Student: The target is the pilus assembly protein CpaE from Actinomycetes, or possibly one domain of it: MLDHALARRLRDAGLRWHPRTGDRFVIETPGFDGDVFTLSDMTIEAHEYPTGTVLGFNGTTEWALDSVAADDSLWLPREDQLRDLLGPVFRGLTRHVDDDEGGGGEGGDGDGDGTVYEVATRSTGAATVDRHRASRAEDAYAHALLSYIDASLRLDEADAR

The starting design is an 80-residue minibinder: SPNRYVNIEIPESDERYRRNYRAAEDYFRRRGLRIRSAEVFRNPKFPRPLYLLDVILENGEEYLILTSRGVVVAEKKIPQ

In silico complex, binder last:
Amino acid sequence: MLDHALARRLRDAGLRWHPRTGDRFVIETPGFDGDVFTLSDMTIEAHEYPTGTVLGFNGTTEWALDSVAADDSLWLPREDQLRDLLGPVFRGLTRHVDDDEGGGGEGGDGDGDGTVYEVATRSTGAATVDRHRASRAEDAYAHALLSYIDASLRLDEADAR
Amino acid sequence: SPNRYVNIEIPESDERYRRNYRAAEDYFRRRGLRIRSAEVFRNPKFPRPLYLLDVILENGEEYLILTSRGVVVAEKKIPQ
């Protein structure tokens, strides 16, 4: 699951959430415990009849995802959503595994196995690929997306450095 | 600077202008806001279908908008 600090950085960089069924989010209003919610439009239950199964719709969960909930909510994009947002600049995902360190004092954050995910991106006409690394795939995608938004969401020319 | 990427304006007669203007209009309307005017740009550094819009609202506020496939994916308010 995407790191919450990275999700906040994406929102602060300008990323807009368009809520859809199945999206994950956190409500950041005081009094919430940081629990992760999944957006649902309705509850579906199956009802058995002699003539067949009928799907009954018995409610909605649109309880506060009006404009207020959107302002107070933090979207946690899934890996596939982050990849789709990158679109054509996305070039690949690579998993690097390095276990040569033998139980080591590596990582410091409790990763344990040295696994690193790398998201590669390339702008049109660029000679080289940009690489973004993290211990989670979602976090690597989020770093790539932050770079992409920052370079794109401006009127002046992007620095080619 | 010789290494700059220059945004290319999409003229109002272009279908890409109309699609992006409509996407921005729908986006702001859902927030109770109305567009006064907008300019639509394509950045040649990034592959299609990414567009940059400079939007001026009826209330005088100015926003930069990124669109992808007719959907607003990011925004930034320009300080007054």
């Amino acid at each position: 699951m995407l790191d919450h600090a990275l999700a906040r950085r994406l929102r602060d960089a300008g990323l807009r959430w368009h809520p859809r069924t199945g999206d994950r989010f956190v409500i950041e209003t005081p009094g919430f415990d940081g629990d992760v919610f999944t957006l649902s439009d309705m509850t579906i239950e199956a009802h058995e009849y002699p003539t067949g199964t009928v799907l009954g719709f018995n409610g909605t969960t649109e309880w506060a995802l009006d404009s207020v909930a959107a302002d107070d909510s933090l979207w946690l994009p899934r890996e596939d959503q982050l990849r789709d947002l990158l679109g054509p600049v996305f070039r690949g995902l690579t998993r690097h595994v390095d276990d040569d360190e033998g139980g080591g004092g590596e990582g410091g954050d409790g990763d344990g196995d040295g696994t690193v995910y790398e998201v590669a991106t390339r702008s049109t006409g660029a000679a080289t690929v940009d690489r973004h690394r993290a211990s989670r795939a979602e976090d690597a995608y989020a770093h790539a997306l932050l770079s992409y938004i920052d370079a794109s969401l401006r009127l002046d020319e992007a620095d080619a450095r | 600077s010789p290494n700059r990427y220059v945004n290319i304006e999409i003229p109002e007669s272009d279908e890409r202008y109309r699609r992006n203007y409509r996407a921005a209009e729908d986006y702001f309307r859902r927030r109770g806001l109305r567009i006064r005017s907008a300019e639509v740009f394509r950045n040649p550094k990034f592959p299609r279908p990414l567009y940059l819009l400079d939007v001026i609202l009826e209330n005088g506020e100015e926003y930069l908008i990124l669109t992808s496939r007719g959907v607003v994916v990011a925004e930034k308010k320009i300080p007054q």

Where does it sit?

Tutor: Its sheet covers target Y148, S152, L153 and L155, its fourth strand pairs with the target backbone from G14 to H18, and a loop reaches target P88, V89 and T124. All structures and changes in binding here are computed predictions, unconfirmed by measurement.

Student: The first candidate is R18E/F41Y. Binder R18, in the helix, has no steady target contact, while F41, on the first strand, rests against target L155. What happens?

Tutor: The calculation favors it, and it becomes the running best. E18 makes no steady contact, and Y41 still meets L155. Tyrosine keeps the aromatic ring and adds a hydroxyl, but the contacts don't explain the gain, and neither substitution is isolated.

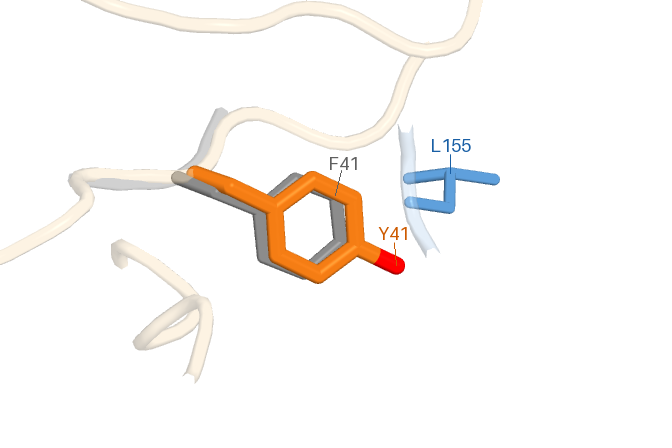
F41Y beside target L155, with the old side chain gray, the new one orange and the target blue. Only one of the repeated predictions is pictured each time, with dashes for its possible hydrogen bonds; the description keeps to bonds found in a majority of the models.

Student: What about D54E/E75D? Binder D54 lies against target L155, and E75 pairs with the backbone of target G14 while touching R16.

Tutor: It is disfavored. D75 keeps its contacts and gains a salt bridge to R16, but E54 only grazes L155, and binder L52 loses that leucine. The charge pair probably fails to offset the looser packing.

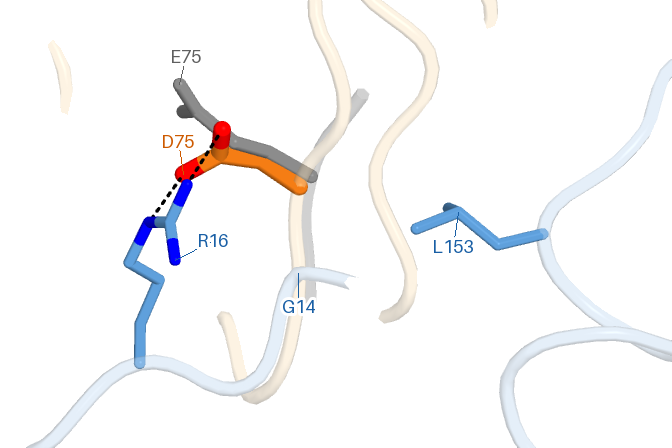
E75D with target G14, R16 and L153.

Student: In Y5H/K45Q/A74M, binder Y5 starts against target E157, K45 touches target S123 and bonds to T124's backbone, and A74 skims target G14 to R16, I149 and L153.

Tutor: This candidate is strongly disfavored, with no reliable placement on the target. Methionine may crowd the paired strand where alanine fits, though any of the three could be responsible.

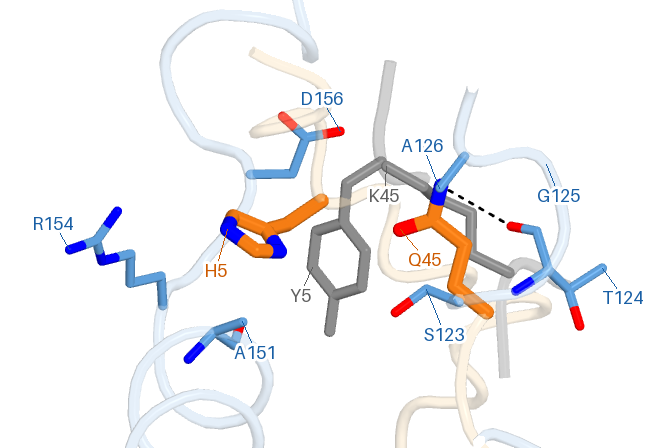
Y5H/K45Q near target S123, T124, R154 and D156.

Student: And R69V alone? That binder loop arginine only brushes target D84.

Tutor: The calculation disfavors it. V69 has no lasting contact, so a long, positive side chain near the acidic D84 may contribute despite so light a touch.

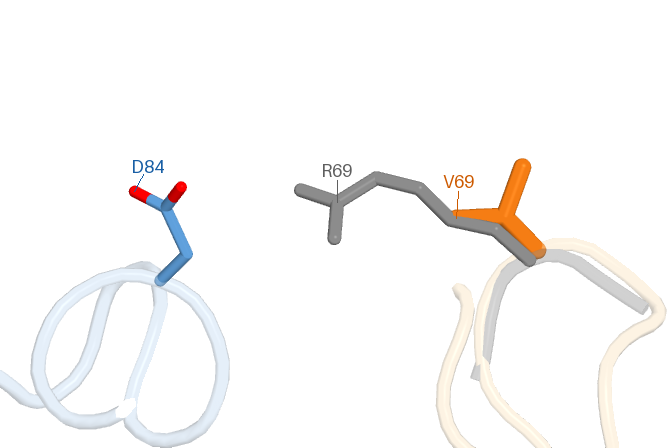
R69V with target D84.

Student: L66P replaces a leucine on the binder's third strand that sits against target S152 and L153.

Tutor: It is disfavored. The binder docks differently, with P66 against target F37. Proline lacks both leucine's reach and a backbone NH, so it probably costs packing and disturbs the strand.

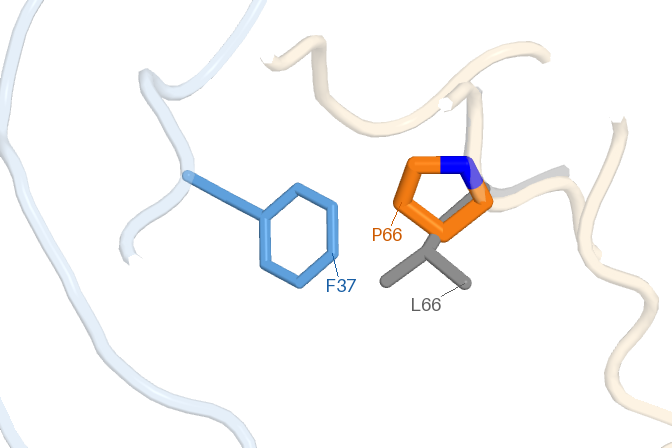
L66P with target F37, the old binder laid onto the new pose.

Student: How does F46W/L66S fare? It changes that same leucine and binder F46, a loop residue touching target Y148, A151 and S152.

Tutor: The pair is disfavored. W46 meets target V89, Y148 and A151, but S66 hardly reaches S152 and L153, and binder L64 loses target R154. Small, polar serine likely leaves L153 poorly covered, though tryptophan may share the blame.

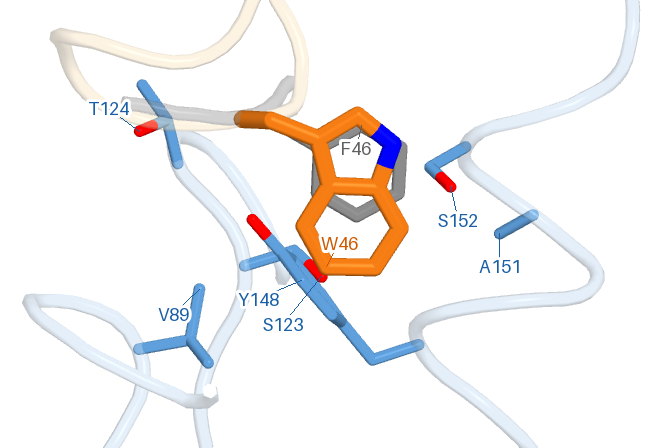
F46W among target V89, Y148, A151 and S152.

Student: And F46K/L66F, at those same two positions around target S152?

Tutor: The calculation strongly disfavors it and finds no dependable pose. Lysine brings charge to a largely nonpolar patch, and phenylalanine may be too bulky for leucine's place. Their effects can't be separated.

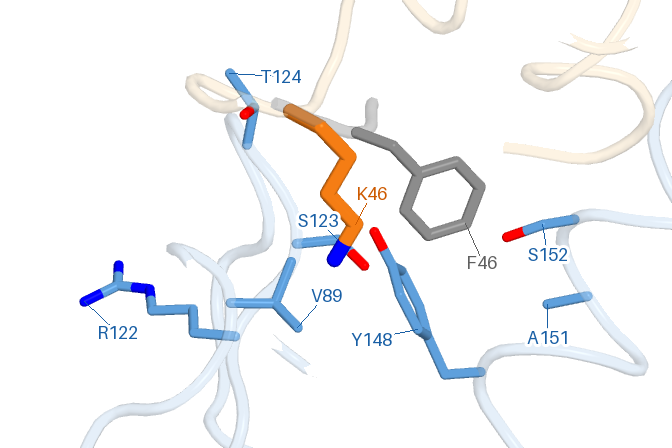
F46K near target V89, Y148 and S152, the variant laid onto the earlier design's pose.

Student: Next is L52E/A74L. Binder L52, on the second strand, contacts target L153 and L155, and A74 lightly touches target G14 to R16, I149 and L153.

Tutor: It is heavily disfavored, and the binder's position becomes uncertain. Burying a carboxylate against two leucines should be costly, and a larger residue at binder position 74 may again lack room.

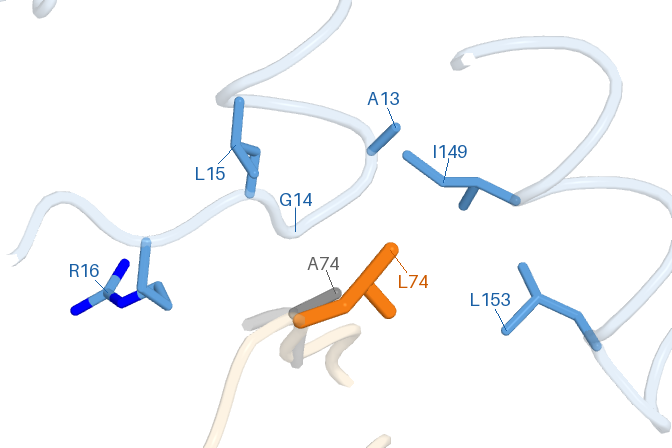
A74L with target G14, L15, R16, I149 and L153.

Student: N3H/E9P/P49D changes three binder loop residues, none in steady contact with the target. What is predicted?

Tutor: It is strongly favored and becomes the running best, keeping R18E/F41Y. The new residues make no steady contact either. Binder F46 gains a backbone hydrogen bond to target T124 but loses Y148 and A151, and binder L52 loses target L155. Adding one proline and removing another may reshape the loops, but the contacts don't explain so large a gain or single out a substitution.

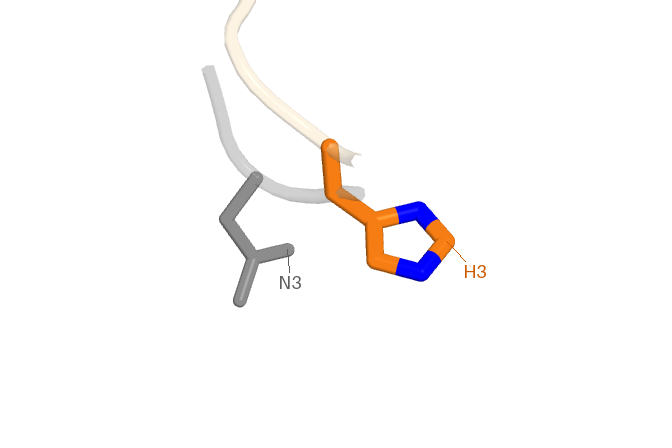
N3H, with the old binder laid onto the new pose and no target residue close enough to draw.

Student: What of N7R/L66Q? Binder N7 hydrogen-bonds to the backbone of target R154, and L66 still covers target S152 and L153.

Tutor: The calculation strongly disfavors it, giving no trustworthy pose. Arginine may be too long to keep asparagine's bond, while glutamine puts a polar amide where leucine offers a nonpolar surface.

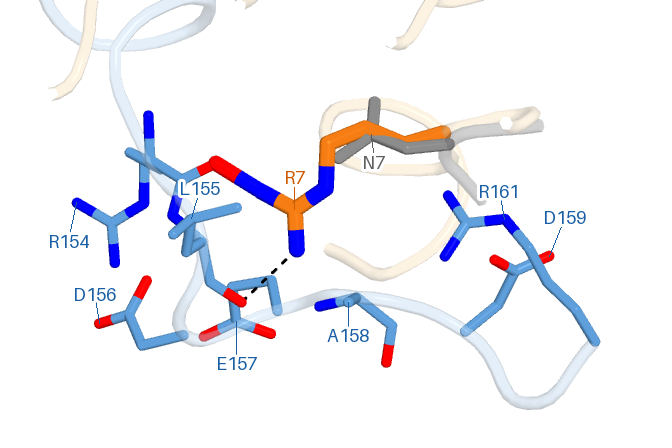
N7R near target R154, L155, D156 and E157.

Student: Then R30L/P47L/L50I. Binder R30 has no steady contact, P47 nestles against target P88 and V89, and L50 leans on target Y148.

Tutor: This one is strongly disfavored. L47 and I50 keep those partners, and L30 grazes target E48 to G52. However, binder K45 and F46 lose their backbone bonds to target T124, and binder L66 loses target L153. Proline's rigid ring may hold the loop in position for those bonds, though no candidate tests it alone.

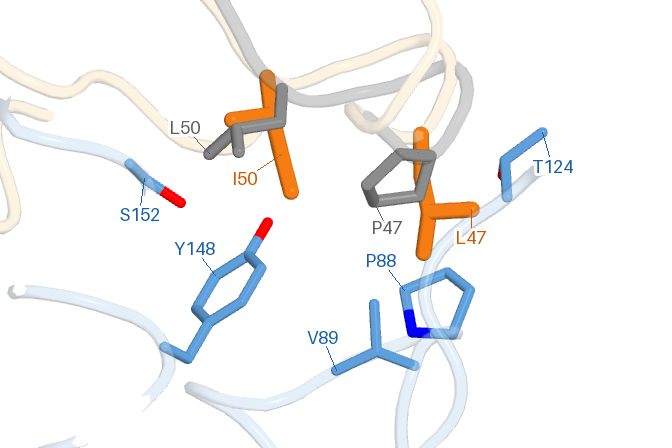
P47L/L50I with target P88, V89, T124 and Y148.

Student: L50F/R69H also changes the leucine against target Y148, plus the arginine that now skims target D84 and G87.

Tutor: It is disfavored by a wide margin. F50 still meets Y148, H69 has no steady contact, and binder D54 gains packing against target L155. Losing arginine plausibly hurts, as in R69V, and phenylalanine may fit less well, but the contacts don't account for the size of the drop.

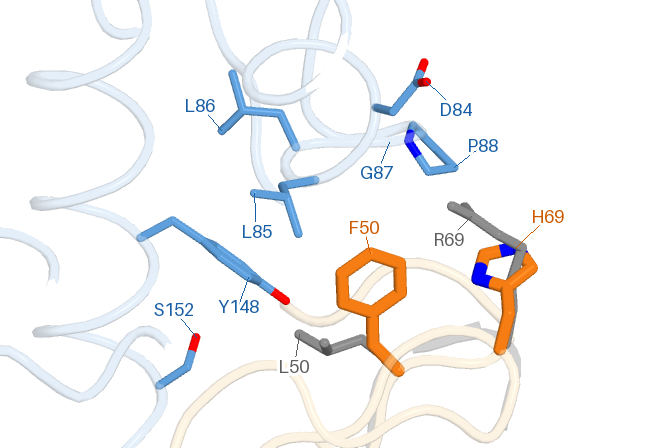
L50F/R69H with target D84, G87 and Y148.

Student: How about R30K/V73W? Binder R30 has no steady partner, while V73 pairs with the backbone of target R16 and touches L85.

Tutor: The calculation is about neutral, so the running best stays. K30 remains without a partner, but the binder adopts another pose, with W73 against target F25, L39, F57 and V68 and backbone-bonded to S40. The large ring may prefer that hydrophobic patch, so this doesn't show that it fits the original site.

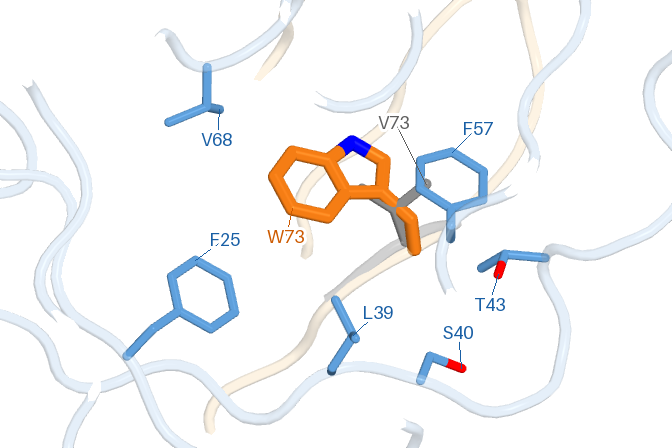
V73W with target F25, L39, S40, F57 and V68, the old binder laid onto the new pose.

Student: K45V changes a binder loop residue whose contact is a backbone hydrogen bond with target T124.

Tutor: It is strongly disfavored. V45 keeps that bond, so the contacts offer no explanation. Perhaps the branched side chain strains the loop, or lysine's charge helps against an acidic target.

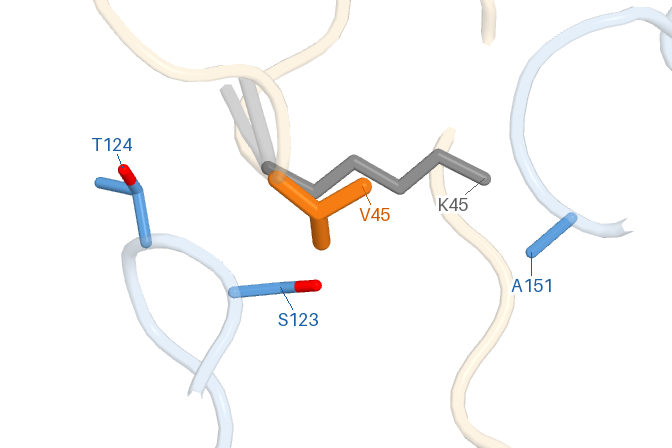
K45V with target S123, T124 and A151.

Student: And V73I, at the binder valine that pairs with target R16 and touches L85?

Tutor: The calculation favors it, making it the running best. I73 keeps both contacts. Isoleucine retains valine's strand-friendly branching, and its extra carbon probably fills the space beside L85 better.

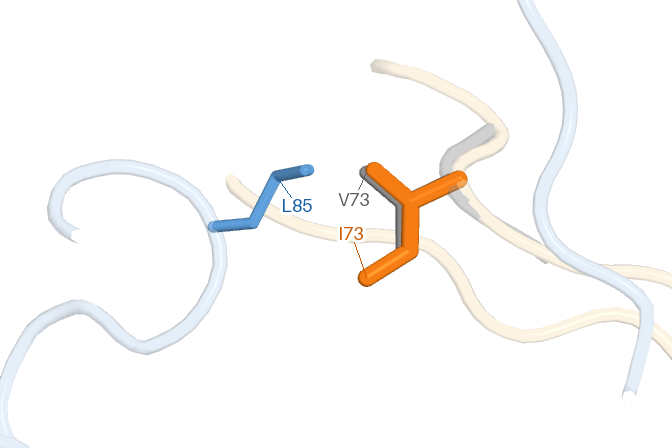
V73I beside target L85.

Student: Which design is best overall?

Tutor: The one carrying N3H/E9P/R18E/F41Y/P49D/V73I, strongly favored over the start and with a confidently predicted interface: SPHRYVNIPIPESDERYERNYRAAEDYFRRRGLRIRSAEVYRNPKFPRDLYLLDVILENGEEYLILTSRGVVIAEKKIPQ

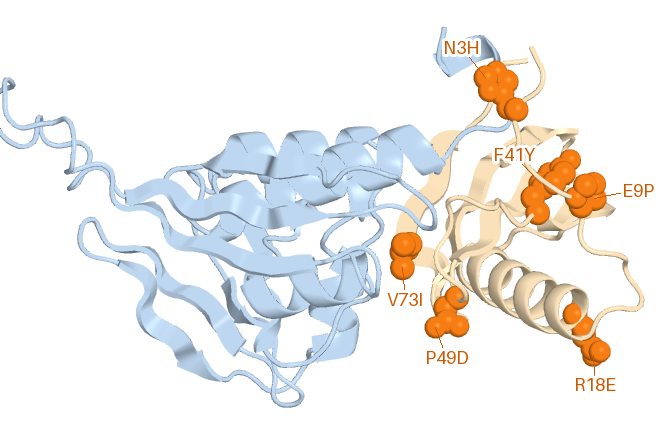
The final complex, with the target pale blue, the binder pale orange and side chains that differ from the start as orange spheres.

Student: So what does this target want from a binder?

Tutor: The predictions favor nonpolar cover for target S152 to L155, supplied by binder Y41, L52, L64 and L66, with binder L50 against target Y148. They favor a fourth strand bonded through its backbone to target G14, R16 and H18, with isoleucine at binder position 73 and probably a small residue at 74. They also favor keeping binder K45, F46 and P47 in the loop by target T124 and V89, and binder N7 and R69, which in the final model hydrogen-bond to the target backbone at R154 and L155, and at D84, respectively.

They argue against proline at binder position 66 and valine at 45 or 69. Less certainly, because the substitutions come in groups, they argue against polar residues at 52 or 66 and extra bulk at 74. Loop positions without direct contact appear to offer room for gains in predicted binding.